# Minibinder mutations against a RimJ/RimL N-acetyltransferase

The starting design, a 64-residue minibinder with three helices, sat against an alphaproteobacterial protein N-acetyltransferase of the RimJ/RimL family, mainly through its third helix and short tail.

Target sequence: MVSRLETDRLVLREWRDEDRPAFAAMNTDPEVMRYFPALLTEEQSNALVDRITGHFLEHGFGLWALEEKESGEFFGFTGFQTCPPHYPLTGELEIGWRLARTHWRRGLAFEAASACLDWIWANSEWPRIVSFTAEINEPSWRLMAKLGLEIRPELAFDHPALKENSPLRRHVVYAKDRPQ

Starting binder: MSRVEKQERFLLQIYGEEELKELLRSMMRSNGINVDNEEDFEKNMDKYIKYLFEIIDHLLLSPT

Computed backbone of the complex, before any changes:
């Protein structure tokens, strides 16, 4: 059972099979995937949706599908994923997002992620939320700061899935402790 | 197709064969495996394919 969130302009909802083609299109957009090591095939994109769905089944929350109320259009995801074993931030809960280029620079990621943060504090016992990305992904870590997360230099790491000379390798970490 | 075969296929699309082997050796080396020993490298491949897959799979859903 998956909670549905609403904001002024958005519905954060369960994923639908109808979302898969639009998500696959986003994952072949070089600008959307600019700070990632590769574009994805349709098969790879669908596998990510399966993992997102599995996370919801296991935890009761996850990376929600984003729908714009006015148009009914699916345009990406926002929400949480747990960090896997043998990872620098194993055991942490990460907030993240990915929006189609047509929906950038309209404040939608901030609106959705703010609702997610409010939801997780009210509906879980997690002591903190992290978010992390390549150091060169300035638009994304500026959003982390705008959401009220603070940089944690002691948690910064070189991503083990990226080779040593990759410009994407160094990751910055932002975090927000549960409000008292 | 087995889960490991699917995982390896995915990783090969992202890295290519040479880079994938370099990353697997690097991860193994960091965990104390003697990657200069071909037998040790080969017997650990499936495990480290799984580990690398889980890490990259998480990365691919990180903030954009």
């Amino acid at each position: 059972m998956v909670s549905r969130l609403e904001t002024d302009r958005l519905v954060l909802r369960e994923w639908r099979d109808e979302d898969r083609p639009a998500f696959a299109a986003m994952n072949t957009d070089p600008e959307v995937m600019r700070y990632f090591p590769a574009l994805l095939t349709e098969e790879q994109s669908n596998a990510l949706v399966d993992r997102i769905t599995g996370h919801f089944l296991e935890h009761g929350f996850g990376l929600w599908a984003l729908e714009e109320k006015e148009s009914g259009e699916f345009f990406g995801f926002t929400g949480f994923q747990t960090c896997p074993p043998h990872y620098p931030l194993t055991g942490e809960l990460e907030i993240g997002w990915r929006l189609a280029r047509t929906h950038w620079r309209r404040g939608l990621a901030f609106e959705a992620a703010s609702a997610c943060l409010d939801w997780i504090w009210a509906n879980s016992e997690w002591p903190r939320i992290v978010s992390f990305t390549a150091e060169i992904n300035e638009p994304s870590w500026r959003l982390m700061a705008k959401l009220g997360l603070e940089i944690r230099p002691e948690l910064a790491f070189d991503h083990p899935a990226l080779k040593e000379n990759s410009p994407l390798r160094r990751h910055v970490v932002y975090a927000k402790d549960r409000p008292q | 197709m087995s889960r490991v075969e699917k995982q390896e296929r995915f990783l090969l699309q992202i890295y290519g064969e040479e880079e994938l082997k370099e990353l697997l050796r690097s991860m193994m080396r960091s965990n104390g495996i003697n990657v200069d020993n071909e037998e040790d490298f080969e017997k650990n491949m499936d495990k480290y394919i799984k580990y690398l897959f889980e890490i990259i799979d998480h990365l691919l859903l990180s903030p954009t």

All structures and binding outcomes described here were computed, not measured.

Binder His58 lay against the target's strands, Leu61 occupied a largely hydrophobic pocket, and the tail ran alongside target Trp97. The first helix reached target Glu43 and Gln44. Each design was compared with the reference, the best so far, which was initially this one. Mutated residues are always the binder's, and the partners they touch are the target's.

## Arginine in place of Gln13, valine in place of Ile55, glutamine in place of Leu60

Gln13 had hydrogen-bonded to target Gln44, while in the third helix Ile55 touched Tyr87 and Pro160, and Leu60 touched Leu40 and Leu48. The design ranked worse. Arg13 found no steady partner, and Val55 and Gln60 kept the old contacts, though a polar amide probably suited the target's leucines poorly.

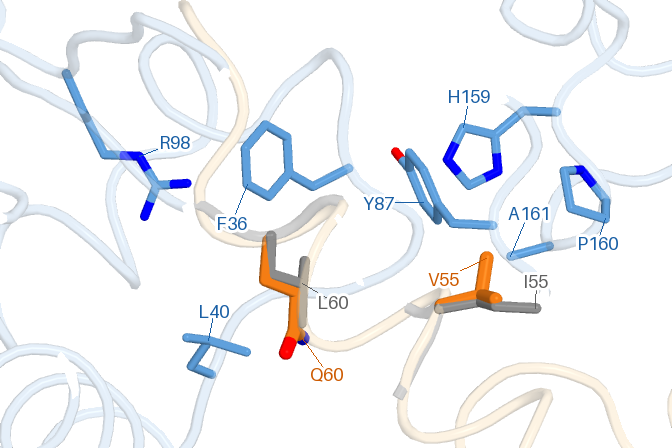
Val55 and Gln60 with target Leu40, Tyr87 and Pro160; old side chains are gray, new ones orange and target residues blue. Each close-up shows one of several predicted models, with close polar atoms joined by dashes; only those that persist from model to model count as bonds in the text.

## Tryptophan in place of Ile55, phenylalanine in place of Leu59 and Pro63

Ile55 had rested on target Tyr87, Leu59 on Pro37, His159 and Leu162, and Pro63 on Gly96, Trp97 and Met144. Predicted affinity decreased. Trp55 and Phe59 added contacts, but Phe63 left the proline's site for Tyr35 and Phe36, a plausible cost.

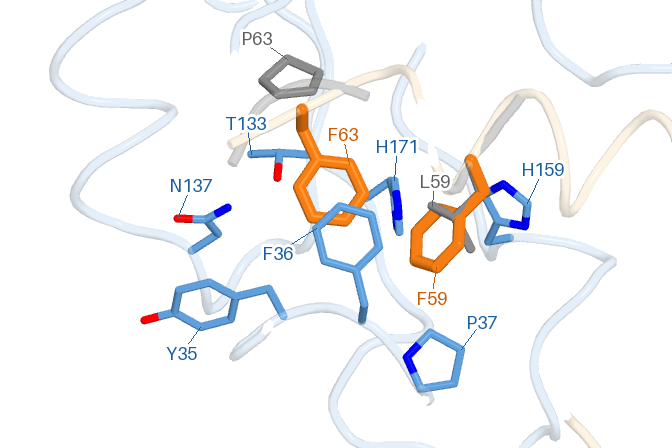
Phe59 and Phe63 with target Tyr35, Phe36 and Pro37.

## Glutamate in place of Leu60, asparagine in place of Ser62, leucine in place of Pro63

Leu60 had covered target Leu40 and Leu48, Ser62 made only glancing contacts, and Pro63 lay on Trp97. This combination came out behind in the prediction. Glu60 and Asn62 formed new hydrogen bonds, which apparently could not offset positions 60 and 63 leaving their hydrophobic sites.

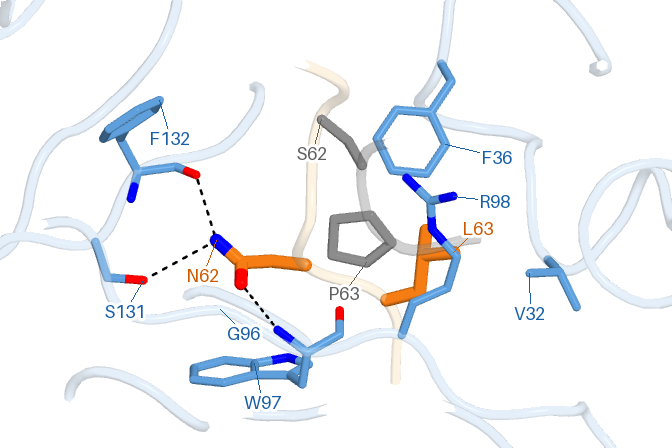
Asn62 and Leu63 with target Phe36 and Trp97, the old binder overlaid on the new pose.

## Glutamate in place of Tyr51, arginine in place of His58

Tyr51, in the third helix, had leaned on target His86; His58 hydrogen-bonded to Gln81 and Glu94 and touched Tyr87 and Phe132. The modelled interaction got weaker. Glu51 still reached His86, but Arg58 lost Glu94 and Phe132 and approached target Arg51, suggesting charge repulsion.

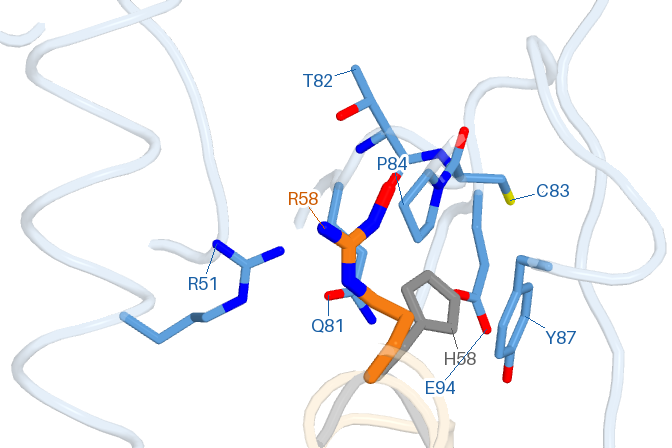
Arg58 with target Arg51, Gln81 and Glu94.

## Tryptophan in place of Tyr48

This third-helix tyrosine had no steady partner. The ranking was essentially unchanged. Trp48 reached target His86, but binder Arg9 lost its salt bridge to Glu43, so gain and loss may have cancelled.

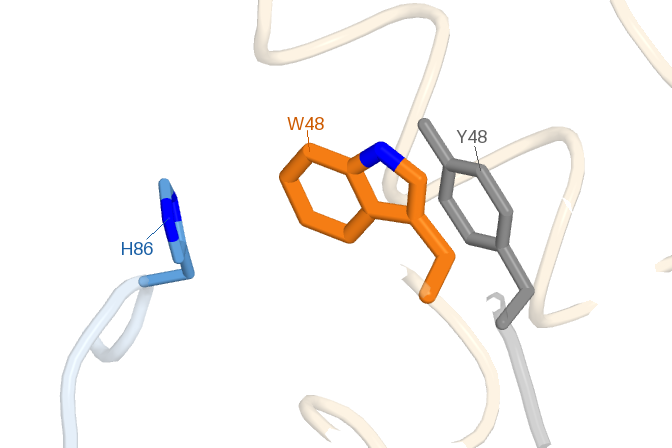
Trp48 with target His86.

## Lysine in place of Arg9 and Ser62, isoleucine in place of Phe10

Arg9 had paired with target Glu43 and Phe10 rested on Gln44, while Ser62 was scarcely engaged. The design ranked lower. Lys62 gained a salt bridge to Glu94, but the first-helix contacts faded and binder His58, Pro63 and Thr64 each gave up an interaction, perhaps from crowding by the lysine.

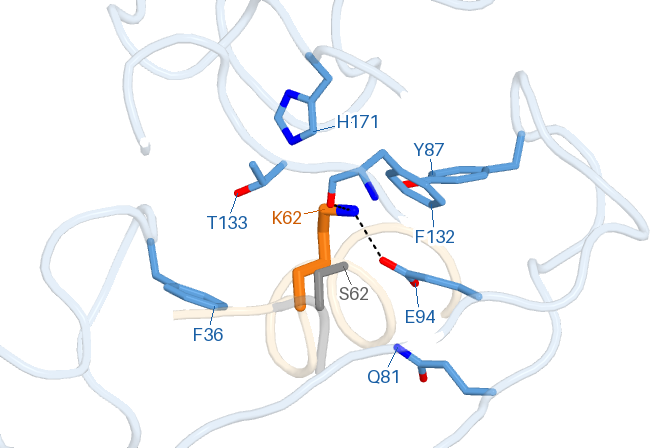
Lys62 with target Phe36, Glu94 and Phe132.

## Glycine in place of Glu19, serine in place of Leu23, asparagine in place of Tyr51

In the second helix, Glu19 had touched target Lys163 and Leu23 grazed the same loop; Tyr51 met His86. Predicted affinity fell. Asn51 kept its partner, but Gly19 and Ser23 had none, and both may also have destabilized their helix.

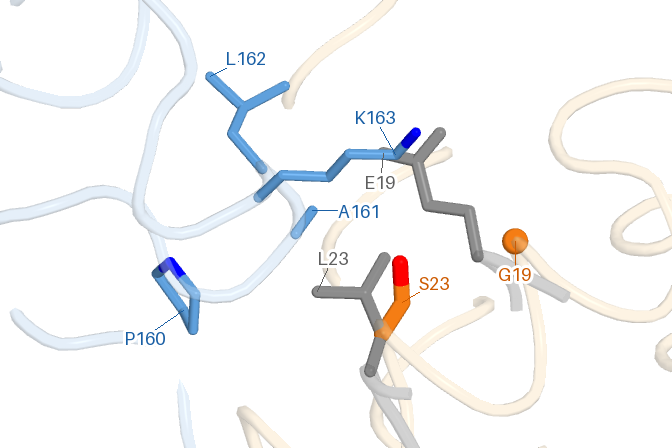
Gly19 and Ser23 with target Ala161, Leu162 and Lys163.

## Valine in place of Leu61

Leu61 had filled the pocket formed by target Leu48, Arg51, Ile52, Leu63 and Phe77. This single mutation ranked worse. Valine lost Arg51, Ile52 and the backbone hydrogen bond to Gln81, and was probably too short to fill the space.

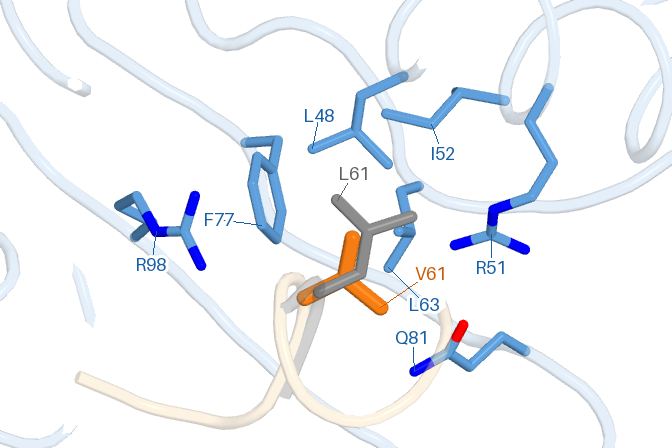
Val61 with target Leu48, Ile52, Leu63 and Phe77.

## Histidine in place of Tyr51, tyrosine in place of Pro63, phenylalanine in place of Thr64

Tyr51 had touched target His86, Pro63 lay on Trp97, and the terminal Thr64 met Phe36, Arg98 and the Trp97 backbone. In the prediction, the design came out behind. His51 added a hydrogen bond to His86, but Tyr63 moved to His171 and Phe64 toward Trp104, suggesting that the rings overfilled the tail's original site.

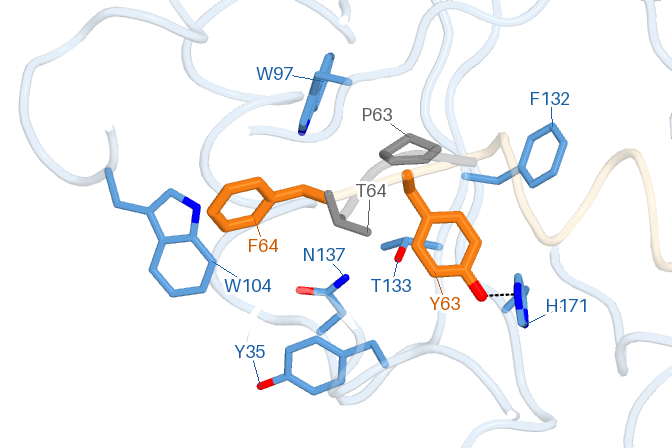
Tyr63 and Phe64 with target Trp97, Trp104 and His171.

## Lysine in place of Glu19, arginine in place of Leu60

Glu19 had adjoined target Lys163, and Leu60 sat on Leu40 and Leu48 with its backbone bonded to Arg98. The design ranked far worse. Its placement was too uncertain to read contacts, though both mutations plausibly put positive charge near positive target residues.

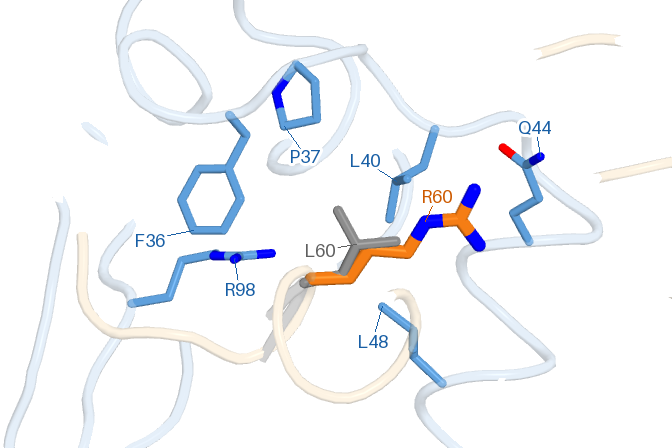
Arg60 with target Leu40, Leu48 and Arg98.

## Arginine in place of Glu19, isoleucine in place of Leu59

Glu19 had met target Lys163, and Leu59 lay among Pro37, His159 and Leu162. Predicted affinity decreased sharply. Again no reliable pose emerged, so repulsion at position 19 and an awkward branched shape at 59 remained conjectures.

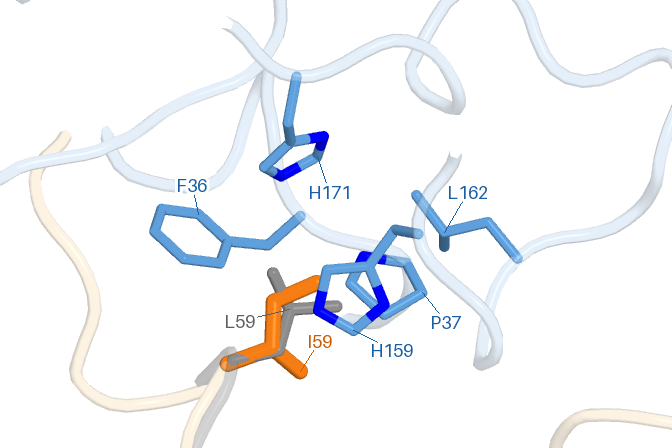
Ile59 with target Pro37, His159 and Leu162.

## Aspartate in place of His58 and Thr64

His58 had bonded to target Gln81 and Glu94, and Thr64 to the Trp97 backbone. The modelled interaction weakened. The binder shifted, with Asp64 pairing with Lys146, while Asp58 lost Gln81 and faced Glu94, which probably repelled it.

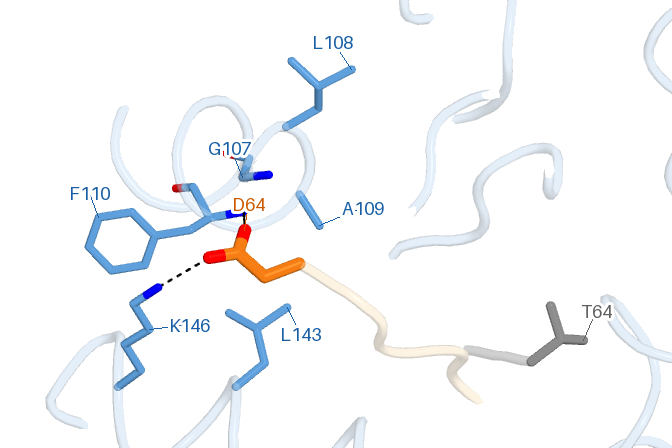
Asp64 with target Gly107, Phe110 and Lys146, the old binder overlaid on the new pose.

## Leucine in place of Ile14, phenylalanine in place of Leu59

Ile14, in the first helix, had no steady contact; Leu59 touched target Pro37, His159 and Leu162. This pair ranked better and became the reference. Leu14 only brushed the target, whereas Phe59 kept the leucine's partners and added Phe36 and His171. Fuller aromatic packing was the likelier cause, although Phe59 was never tested alone and had earlier ranked worse alongside Trp55 and Phe63.

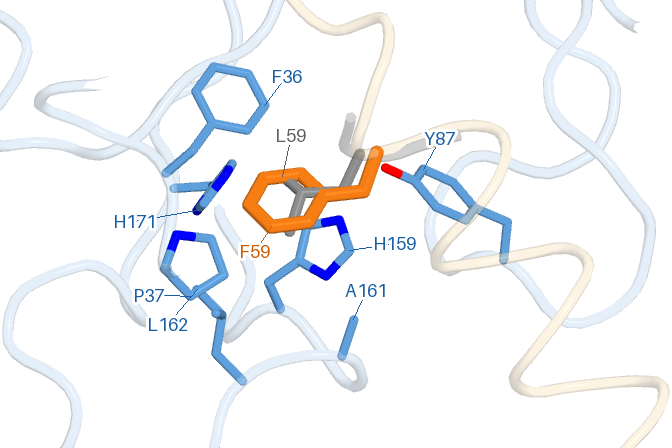
Phe59 with target Phe36, Pro37, His159 and His171.

## Serine in place of Thr64

Thr64 had touched target Phe36 and Arg98 and bonded to the Trp97 backbone. Predicted affinity increased, and the mutation was carried forward. Serine kept the backbone pairing with Trp97, hydrogen-bonded to Arg98, and reached Asn137 and Ser140 through its own backbone. Dropping the methyl group probably let the chain end settle among these polar partners.

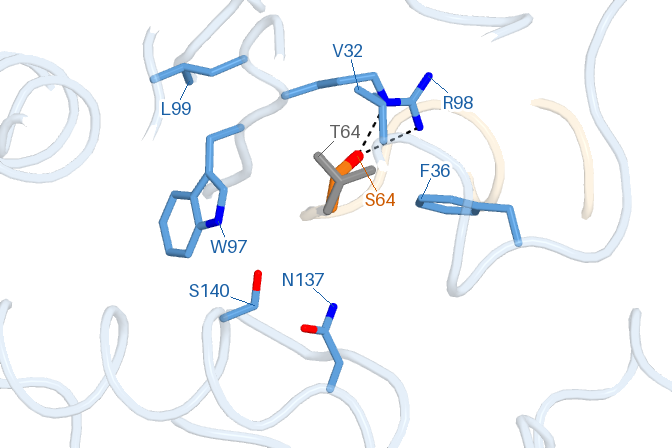
Ser64 with target Trp97, Arg98, Asn137 and Ser140.

## Arginine in place of Tyr51, methionine in place of Leu61

Tyr51 had rested on target His86, and Leu61 filled its hydrophobic pocket. The design ranked about level with the reference, which stayed. The new arginine still touched His86. Methionine missed target Arg51 and Phe77 but, unlike valine, kept Ile52 and the Gln81 hydrogen bond, so its length may have sufficed.

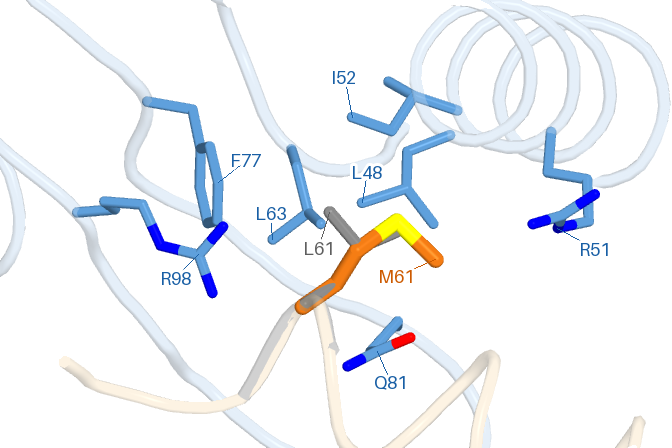
Met61 with target Leu48, Ile52 and Leu63.

## Lysine in place of Tyr51, aspartate in place of Glu54, threonine in place of Asp57

Along the third helix, Tyr51 had touched target His86, Glu54 skimmed Pro84 and Pro85, and Asp57 formed a salt bridge with target Arg51. The design came out ahead in the prediction and became the reference. Asp54 took over the salt bridge, Thr57 hydrogen-bonded to the same arginine while touching Leu48, and Lys51 bonded to His86. The arrangement seemed to serve both the charged and hydrophobic surfaces, though no mutation could be credited separately.

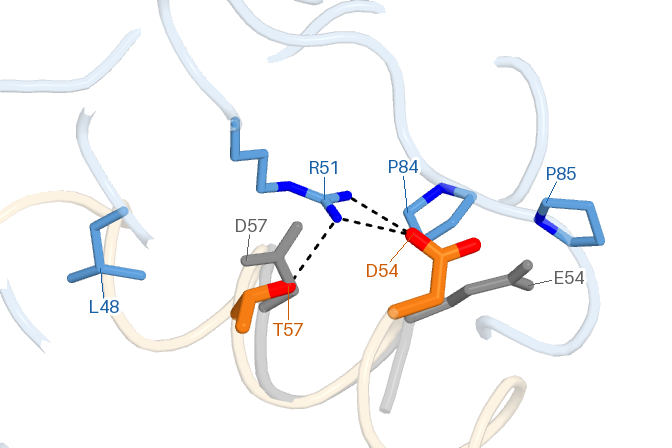
Asp54 and Thr57 with target Leu48, Arg51 and Pro84.

## Serine in place of Phe10, alanine in place of Glu19, glutamate in place of Pro63

Phe10 had covered target Gln44 and Ala47, Glu19 by now only grazed Lys163, and Pro63 lay on Gly96, Trp97 and Met144. The design ranked much lower. Ser10 lost the ring's packing, Ala19 changed little, and Glu63 carried a charge into the proline's site, while binder His58 lost Phe132. Burying that charge may have been costly, but the contacts did not fully explain so large a drop.

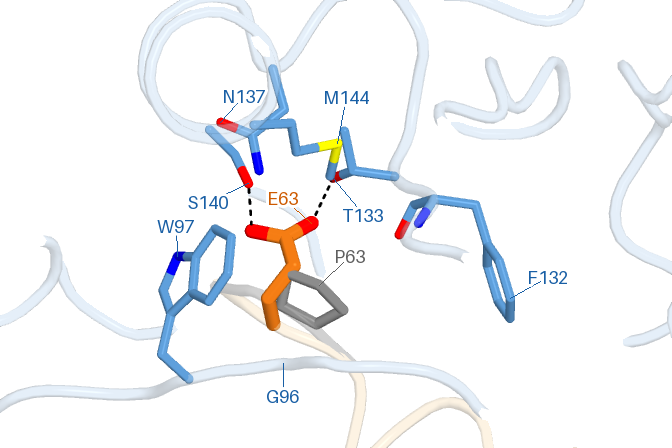
Glu63 with target Gly96, Trp97 and Met144.

## Lysine in place of Arg9, tyrosine in place of Glu19, valine in place of Ile56

Arg9 had paired with target Glu43, Glu19 grazed Lys163, and Ile56 in the third helix touched Ala161. Predicted affinity held roughly steady, and the reference was retained. Lys9 kept the salt bridge, and Tyr19 rested on Lys163, perhaps offsetting Val56's slighter contact with Ala161.

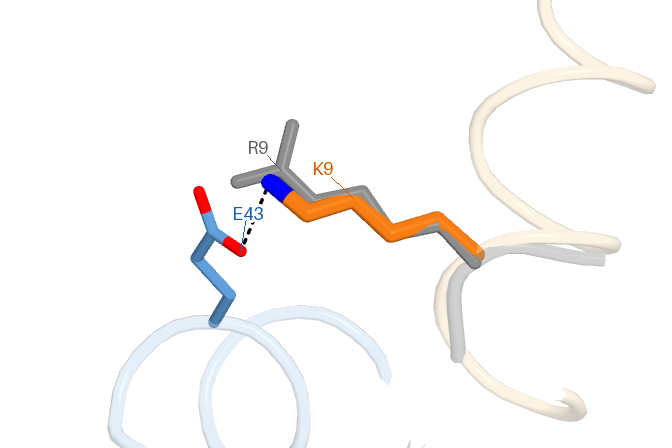
Lys9 with target Glu43.

## The final design and what the target favors

The best design carried Leu14, Lys51, Asp54, Thr57, Phe59 and Ser64. It ranked far better than the start, with a confidently predicted interface.

Final binder: MSRVEKQERFLLQLYGEEELKELLRSMMRSNGINVDNEEDFEKNMDKYIKKLFDIITHFLLSPS

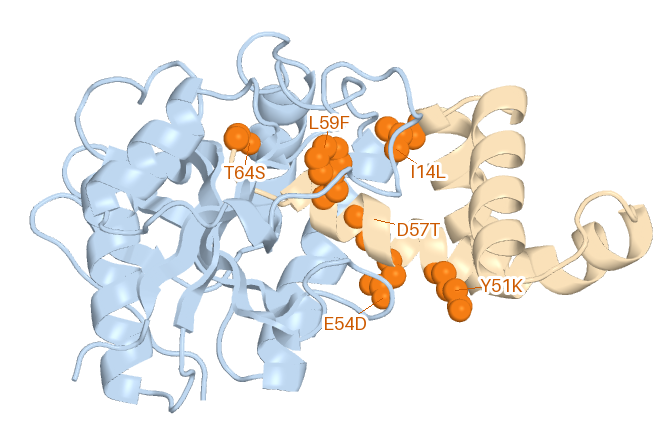
The final complex, with the target pale blue, the binder pale orange and the mutated side chains as orange spheres.

The predictions favored an interface carried by binder positions 54 to 64. Its core was histidine at 58 for target Gln81 and Glu94, phenylalanine at 59 among Phe36, Pro37 and His159, and leucines at 60 and 61 on the hydrophobic surface around Leu48. Methionine appeared tolerable at 61. The tail did best with proline at 63 against Trp97 and a small serine at 64. Nearby, aspartate at 54 and threonine at 57 suited target Arg51, while position 51 reached His86 with varied side chains. On the first helix, a basic residue at 9 and phenylalanine at 10 engaged Glu43 and Gln44.

The clearest thing to avoid was shortening Leu61 to valine. Predictions also disfavored designs with charge at 58, polar residues at 60, any tested replacement of Pro63, a long side chain at 62, bulk or acid at 64, or positive charge at 19. Those mutations all came in combinations, so their individual costs remained uncertain.